# Fitting a nanobody to a Staphylococcus felis protein

How does a binder grip a surface where amides and charged groups lie beside greasy side chains? Covering the greasy parts pays, but every polar group buried along the way needs a partner to replace the water it loses. That was the problem posed by a patch of helices, strand and loops on our target, a ribosomal protein eL8/eL30/eS12/Gadd45 domain-containing protein from Staphylococcus felis.

Here is the target sequence: MNHQSFLNFLGIAMRAGKVKTGEAVILTELKKKQLKLVLIAKDASKNTQHQMINKCNTYQIPYRIVCDRFELGNALGKSARVNVGITDQGFAKKLISMIDE

And here is the starting nanobody: QVQLVESGGGLVQAGGSLRLSCAASGSISRIYEQGWYRQAPGKERELVAAIRLSDGQSYYADSVKGRFTISRDNAKNTVYLQMNSLKPEDTAVYYCAAQPRGSFNFYWGQGTQVTVSS

A model of the two together, with the target as the first chain:
């Protein structure tokens, strides 16, 4: 994965209004089937990763463990973020392809 | 395309055990995570267990922790669900599922019935 290209594209998704962050917000959007992809920071605690992954699997929404919390936060123009939700299929498809290449 | 074929379902008395198998074929490199889901009559399909293929990390629904174990035989491209201490509430159709790599539409098996009699 080209790390910088991924983070730049994530920033584009944020500016397009296609990103949600915050655990409570992401859980709400998962229940509503409004998320297409969840990004989880590699340095999130095991408990945080476990709980979010279980929710993603429960609602059948793909997840990926990628980057650290500061990289994710900085790409969004925010402080550290351990969970990032993508609401748009096109952005999600491109992000997944970058991660899984 | 990935094809998933379940086996091992059946009728068992409460307290008994069953082992489900899910054989994967086709584009196997296109699988990120495999798991088991179940659906009882009149209920929504729910997660039972999942295993990430890259590192073998497993995940379980709270209702089955300590009783069910998910595992994978990489040589056979087969995922197993060992179900111990079965209860009547475990009665459901069990589906194998796979979360893909490079895309996001999940693959599903046909389902296998598990019936736990009291």
């Amino acid at each position: 994965m080209n790390h910088q290209s991924f983070l730049n594209f994530l920033g584009i998704a944020m500016r397009a209004g296609k990103v949600k962050t915050g655990e409570a917000v992401i859980l709400t959007e998962l229940k509503k089937k409004q998320l297409k992809l969840v990004l989880i920071a590699k340095d999130a605690s095991k408990n945080t990763q476990h709980q979010m992954i279980n929710k993603c699997n429960t609602y059948q929404i793909p997840y990926r463990i990628v980057c650290d919390r500061f990289e994710l936060g900085n790409a969004l123009g925010k402080s550290a973020r351990v969970n990032v939700g993508i609401t748009d299929q096109g952005f999600a498809k491109k992000l997944i392809s970058m991660i899984d290449e | 395309q990935v094809q998933l074929v379940e086996s091992g379902g059946g009728l068992v008395q409460a307290g008994g055990s069953l082992r489900l198998s899910c054989a994967a074929s086709g584009s196997i490199s296109r699988i990120y995570e495999q798991g088991w889901y179940r659906q009882a009559p009149g209920k929504e399909r729910e997660l039972v267990a999942a295993i990430r293929l890259s590192d073998g990390q497993s995940y379980y629904a709270d209702s089955v922790k300590g009783r069910f174990t998910i595992s994978r035989d990489n040589a056979k491209n087969t995922v197993y669900l060992q179900m111990n201490s079965l209860k009547p509430e475990d009665t459901a159709v069990y589906y194998c599922a796979a979360q893909p790599r490079g895309s996001f539409n999940f693959y599903w098996g046909q389902g296998t019935q598990v019936t736990v009699s009291s």

Every structure and every effect on binding here came from computation, and none was measured. Numbering runs sequentially along each chain, without an antibody scheme. Each design was made from the best one so far, which we'll call the parent.

## 1. Positions 101, 103 and 106

We began in CDR3, with R to E at position 101, S to L at 103 and F to L at 106. The arginine had hydrogen-bonded to the backbone of target D100, the serine had grazed target I96, and the phenylalanine had rested on target Q60, I61 and P62.

Of the two, the parent was by far the better predicted binder. The variant could not be placed reliably. Glutamate near an aspartate may have been repelled, but the three effects could not be separated.

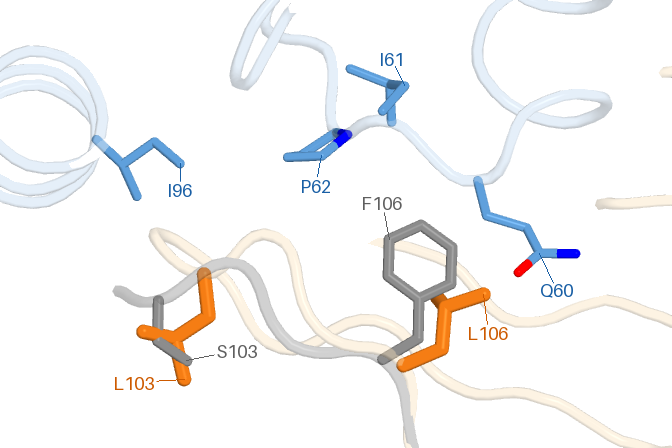
F to L at 106 and S to L at 103 are overlaid on the parent's pose, with old side chains gray, new ones orange, and target Q60, I61, P62 and I96 blue. Dashes in these pictures mark polar contacts in a single prediction; the discussion ignores those that don't recur across predictions.

## 2. Position 102

Next came G to S at position 102, where the backbone had hydrogen-bonded to target D100. Once serine was introduced, the modelled interaction persisted essentially unaltered, and the parent stayed. Binder F106 lost touch with target I61, but the hydrogen bond survived, presumably because it needed no particular side chain.

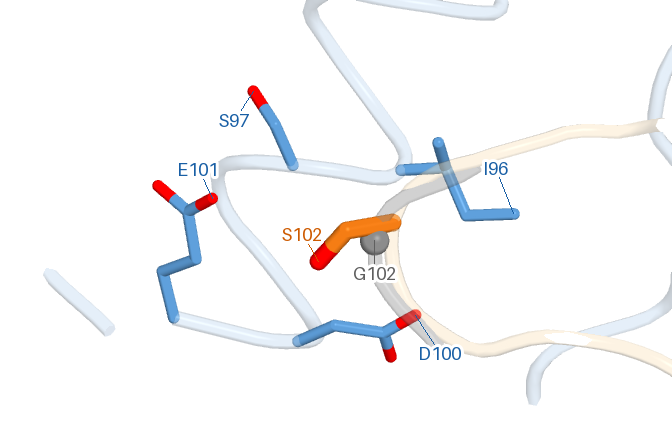
G to S at 102 is shown with target I96, S97, D100 and E101.

## 3. Position 101

R to Y at position 101 replaced the arginine lying against target D100. Introducing it sharply decreased predicted affinity and left no dependable pose. A long, flexible cation probably suited this acidic spot better than a neutral ring.

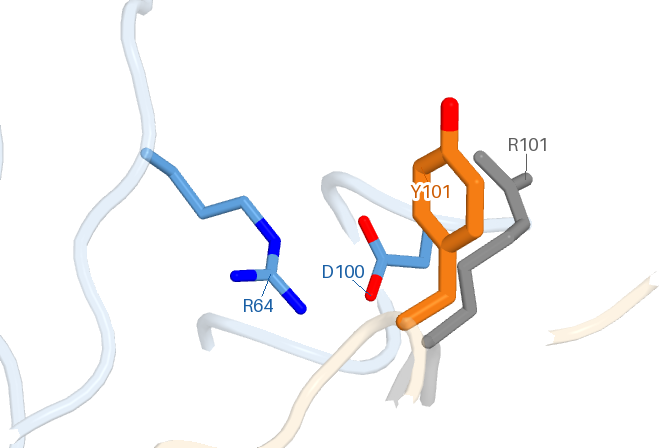
R to Y at 101 is overlaid on the parent's pose beside target R64 and D100.

## 4. Position 32

In CDR1, Y to F at position 32 removed the hydroxyl from a ring resting on target Y63 and R64. The better predicted binder was the variant, which became the parent. The ring kept both partners, while binder F106 lost target I61. The contacts did not explain the gain, though the hydroxyl may have been costly to bury.

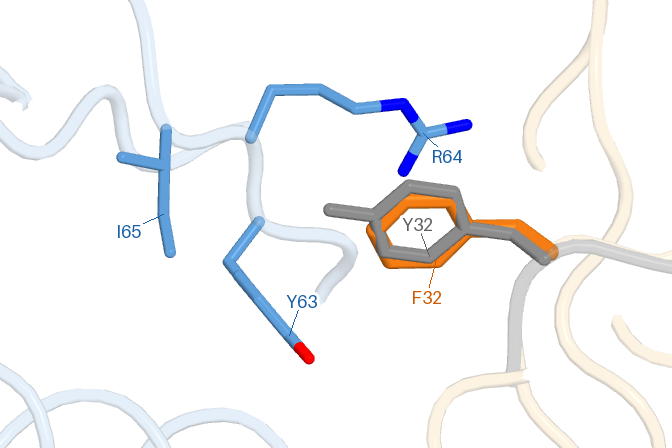
Y to F at 32 is shown with target Y63, R64 and I65.

## 5. Position 106

F to L at position 106 now came alone, replacing a ring that lay on target Q60 and P62. With leucine in place, the computed interaction weakened greatly, and no trustworthy pose emerged. Leucine is hydrophobic too, so the ring's flat shape probably mattered.

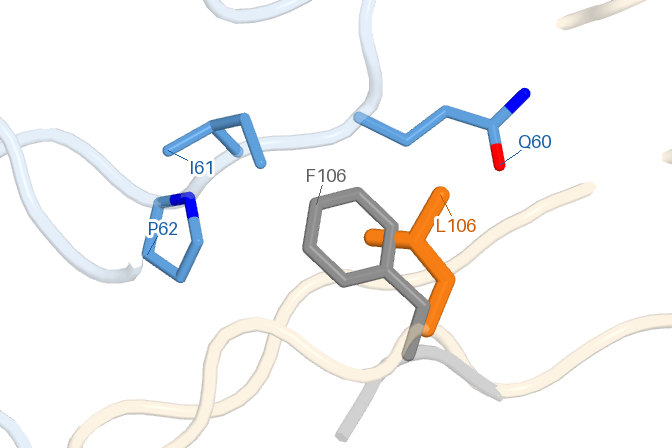
F to L at 106 is overlaid on the parent's pose beside target Q60, I61 and P62.

## 6. Position 57

Q to I at position 57 changed a CDR2 residue with no lasting target contact. It left predicted affinity about the same and was not kept. Binder F106 regained target I61, but the isoleucine found no steady partner, which may be why so little changed.

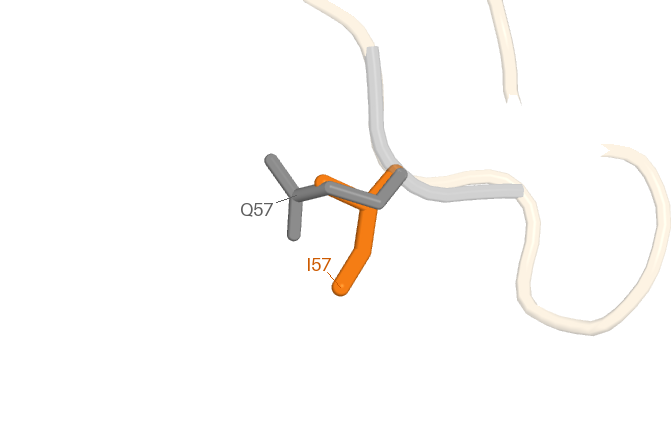
Q to I at 57 is shown, with no target residue near enough to draw.

## 7. Positions 52, 99 and 106

This design combined R to Y at position 52, Q to R at 99 and F to I at 106. Binder R52 had hydrogen-bonded to target Y63. Binder Q99 had touched target P62 and bonded to target R64 and the Y63 backbone, while binder F106 had covered target Q60 and P62.

The parent was predicted to bind far better. Without a reliable pose, no single substitution could be blamed.

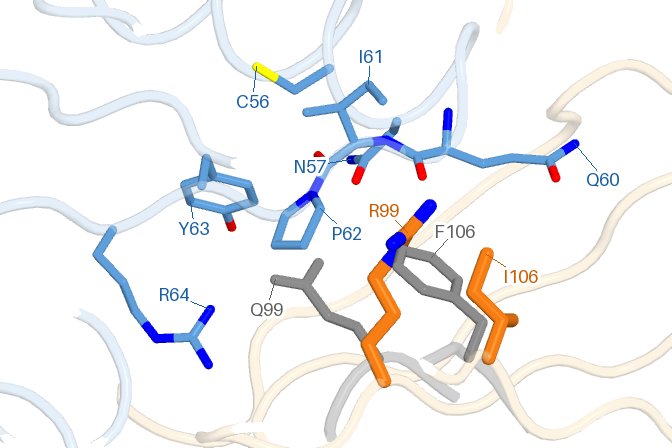
Q to R at 99 and F to I at 106 are overlaid on the parent's pose near target Q60, P62, Y63 and R64.

## 8. Position 103

S to A at position 103 altered a serine that only brushed target R64 and I96. The modelled interaction held roughly steady, and the parent stayed. Alanine still brushed target I96, suggesting that the hydroxyl had contributed little.

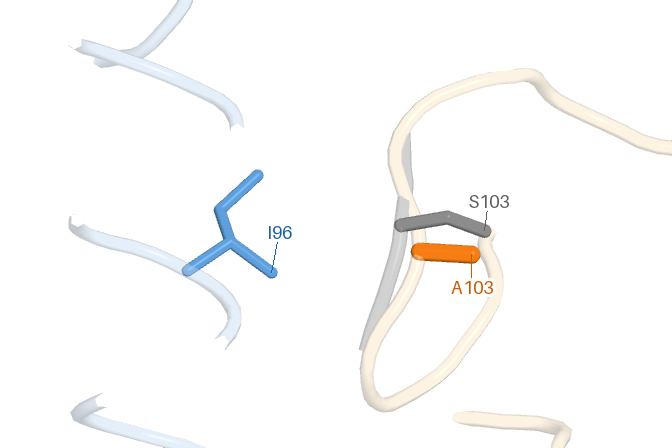
S to A at 103 is shown with target I96.

## 9. Position 52

Here R to Y at position 52 came by itself, replacing the arginine bonded to target Y63. It greatly decreased predicted affinity, and the binder's placement became uncertain. A rigid tyrosine probably could not reproduce arginine's reach and bonding geometry.

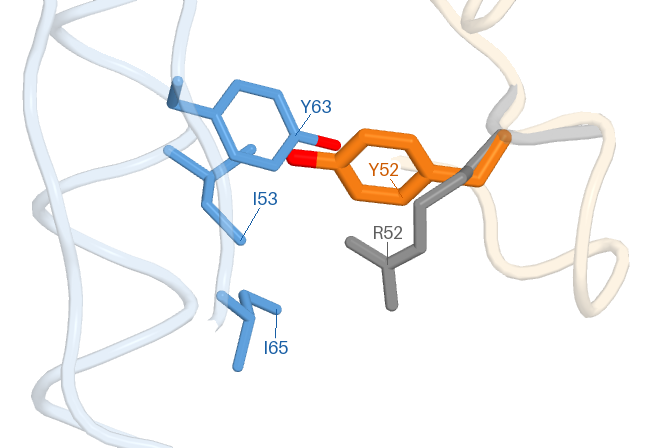
R to Y at 52 is overlaid on the parent's pose beside target I53, Y63 and I65.

## 10. Positions 100, 101 and 103

Back in CDR3, we had P to L at position 100, R to Y at 101 and S to E at 103. The proline's backbone had bonded to target R64, the arginine had held target D100, and the serine had skimmed target R64 and I96.

Of the two, the parent was much the better predicted binder. No credible pose emerged. The tyrosine had already been damaging alone, so we learned little about its companions.

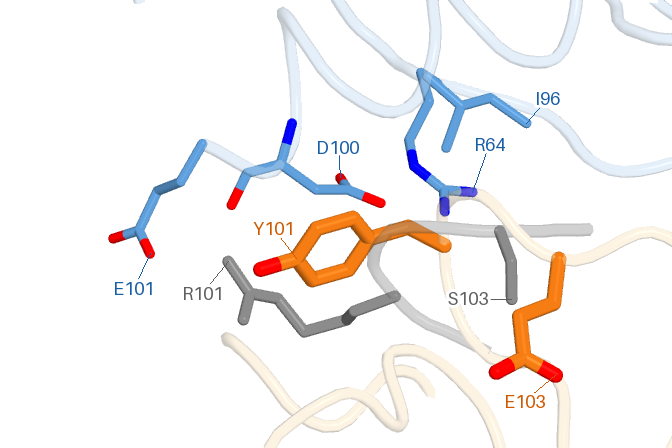
R to Y at 101 and S to E at 103 are overlaid on the parent's pose near target R64, I96 and D100.

## 11. Position 102

G to P at position 102 changed the residue whose backbone bonded to target D100. Once proline went in, the predicted interaction weakened severely, with no settled pose. Unlike glycine and serine, proline lacks a backbone NH and restricts the chain's rotation, and either could have disrupted this loop.

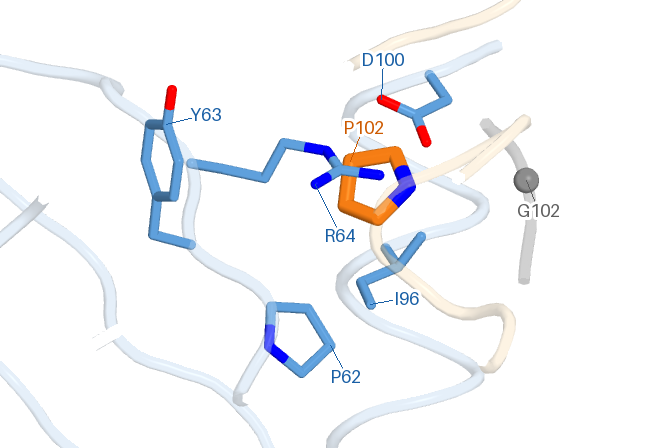
G to P at 102 is overlaid on the parent's pose near target R64, I96 and D100.

## 12. Position 59

Y to W at position 59 enlarged a CDR2 ring lying on target helix residues H50, I53 and N54. Introducing it decreased predicted affinity. Tryptophan kept those contacts and added hydrogen bonds to target H50, but binder R52 lost its bond to target Y63. The bigger ring may have gained locally at a neighbour's expense.

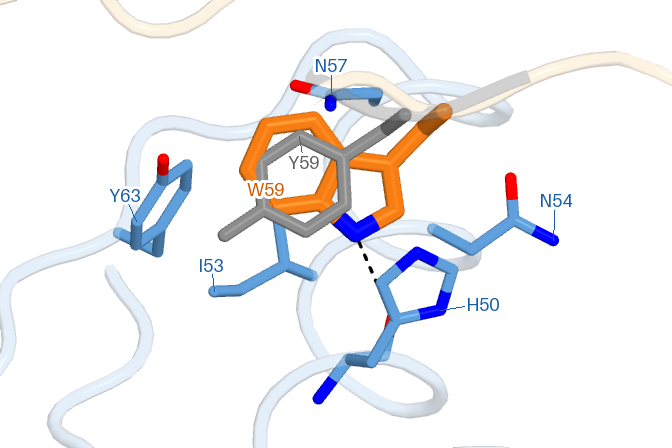
Y to W at 59 is shown with target H50, I53, N54 and Y63.

## 13. Position 99

Q to Y at position 99 replaced the glutamine that engaged target P62, Y63 and R64. The better predicted binder, by a wide margin, was the parent. The variant had no reliable placement, perhaps because tyrosine was too bulky beside the target's strand.

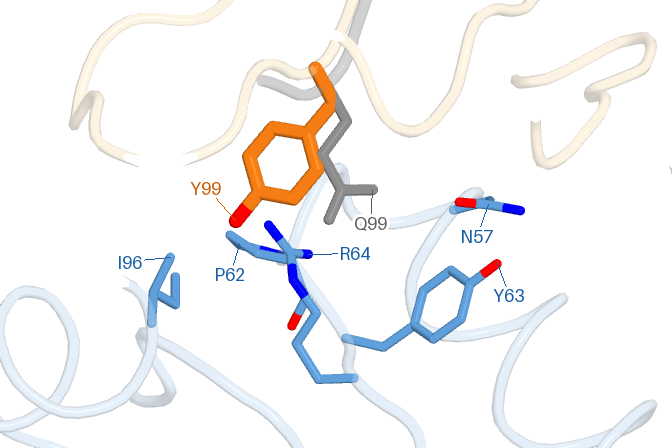
Q to Y at 99 is overlaid on the parent's pose near target P62, Y63 and R64.

## 14. Positions 33, 57 and 102

E to Q at position 33 arrived with Q to I at 57 and G to S at 102. The glutamate had hydrogen-bonded to target N57 and Y63, binder Q57 had lacked a steady partner, and the glycine's backbone had bonded to target D100.

With these introduced, the modelled interaction strengthened, and all three were carried forward. Binder Q33 kept the glutamate's contacts, I57 remained unengaged, and S102 merely grazed target K93. The backbone of binder R101 gained a bond to target R64, while binder Q99 loosened from target P62 and Y63, and binder Y59 left target N54.

The other two substitutions had each been neutral alone, hinting that glutamine offered the same bonds without burying a charge. However, it was never tested separately.

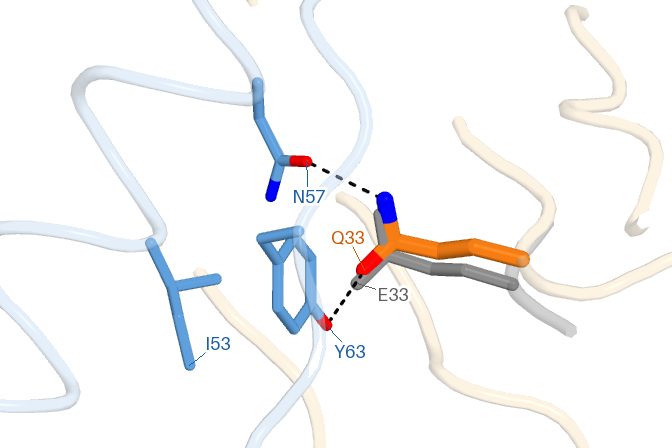
E to Q at 33 is shown with target I53, N57 and Y63.

## 15. Positions 99, 104 and 106

Then came Q to H at position 99, F to V at 104 and F to H at 106. In this parent, Q99 only brushed target N57, P62 and R64. Binder F104 covered target K36, P62, Q89, A92, K93 and I96, and binder F106 leaned on target Q60.

Together they left predicted affinity essentially unchanged, and the parent stayed. Binder H99 met target P62 and bonded to target R64, the valine kept only target Q89, A92 and K93, and binder H106 made glancing contacts. The loop also renewed its hold on target D100, so gains may have offset losses.

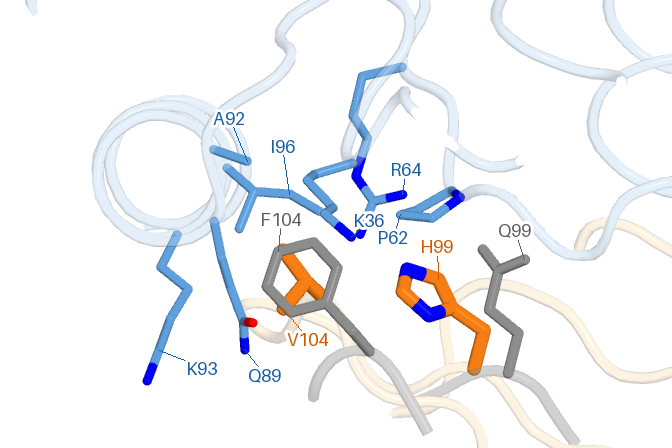
F to V at 104 and Q to H at 99 are shown with target P62, R64, Q89, K93 and I96.

## 16. Positions 33, 59 and 106

This design joined Q to V at position 33, Y to H at 59 and F to N at 106. The glutamine had bonded to target N57 and Y63, the tyrosine had rested on target H50 and I53, and the phenylalanine on target Q60.

The parent was far the better predicted binder, and the variant's pose was uncertain. Losing the bonds at 33 or the ring at 106 could have contributed, but neither was isolated here.

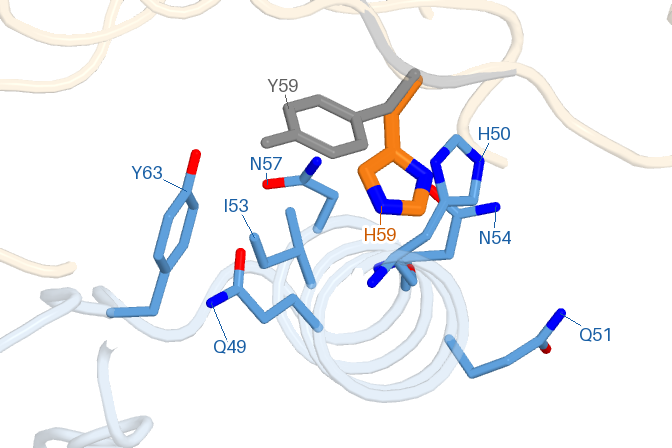
Y to H at 59 is overlaid on the parent's pose near target H50, I53 and N54.

## 17. Position 59

Y to D at position 59 swapped the ring on target H50 and I53 for a small acid. The computed interaction persisted much as before, so the parent stayed. Aspartate hydrogen-bonded to target N54 and N57, while binder Q99 and R101 gained contacts. These apparently made up for the lost ring.

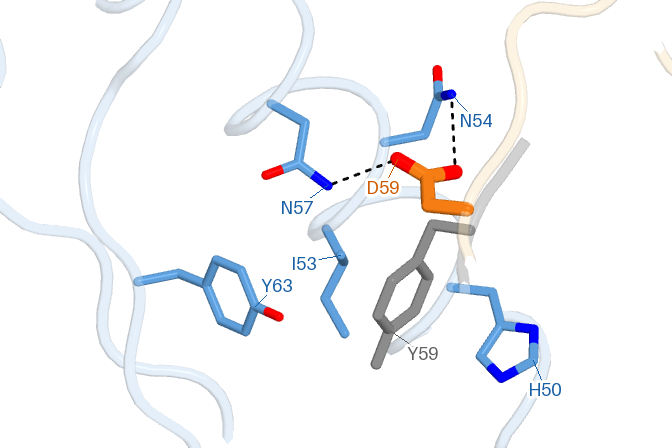
Y to D at 59 is shown with target H50, I53, N54 and N57.

## 18. Position 104

F to L at position 104 replaced the ring spanning target K36, P62, Q89, A92, K93 and I96. Introducing leucine increased predicted affinity, and it was kept. It retained all those partners except target K36.

Binder P100 took over the backbone bond to target R64 from binder R101, which again held target D100, while binder Y60 lost a backbone bond to target N54. The smaller side chain may have let CDR3 settle more comfortably.

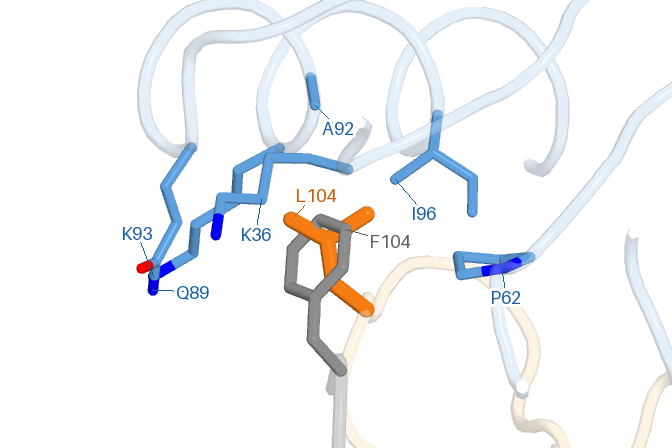
F to L at 104 is shown with target K36, P62, Q89, A92, K93 and I96.

## What the predictions favored

Design 18 was the best overall, predicted to bind far better than the start, and its interface was modelled with confidence. It carried Y to F at 32, E to Q at 33, Q to I at 57, G to S at 102 and F to L at 104.

Here is its sequence: QVQLVESGGGLVQAGGSLRLSCAASGSISRIFQQGWYRQAPGKERELVAAIRLSDGISYYADSVKGRFTISRDNAKNTVYLQMNSLKPEDTAVYYCAAQPRSSLNFYWGQGTQVTVSS

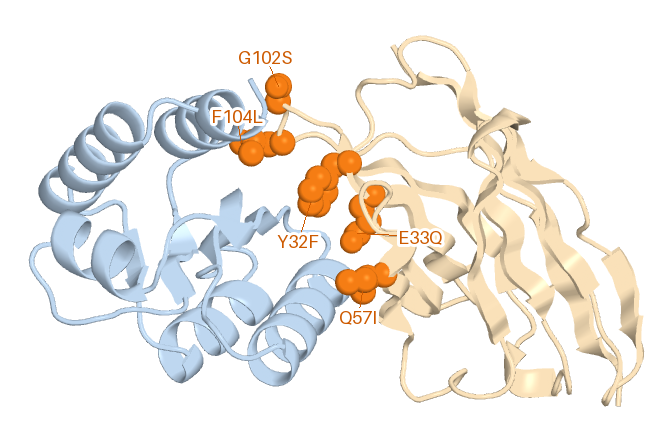
The whole final complex is shown with the target pale blue, the binder pale orange, and side chains that differ from the start as orange spheres.

So what did this target want? Around target Y63, the predictions favored phenylalanine at binder position 32, arginine at 52 and a hydrogen-bonding side chain, probably neutral glutamine, at 33. In CDR3, they favored arginine at 101 against target D100, leucine at 104 on the patch around target I96, and a flat ring at 106 by target Q60 and P62. Binder framework residues Y37, L47 and W108 also made contact but were never varied.

Binder positions 57 and 103 each tolerated a substitution, 102 accepted serine, and 59 accepted aspartate in place of tyrosine. The predictions argued against tyrosine at 52, 99 or 101, tryptophan at 59, proline at 102, and trading the ring at 106 for an aliphatic side chain.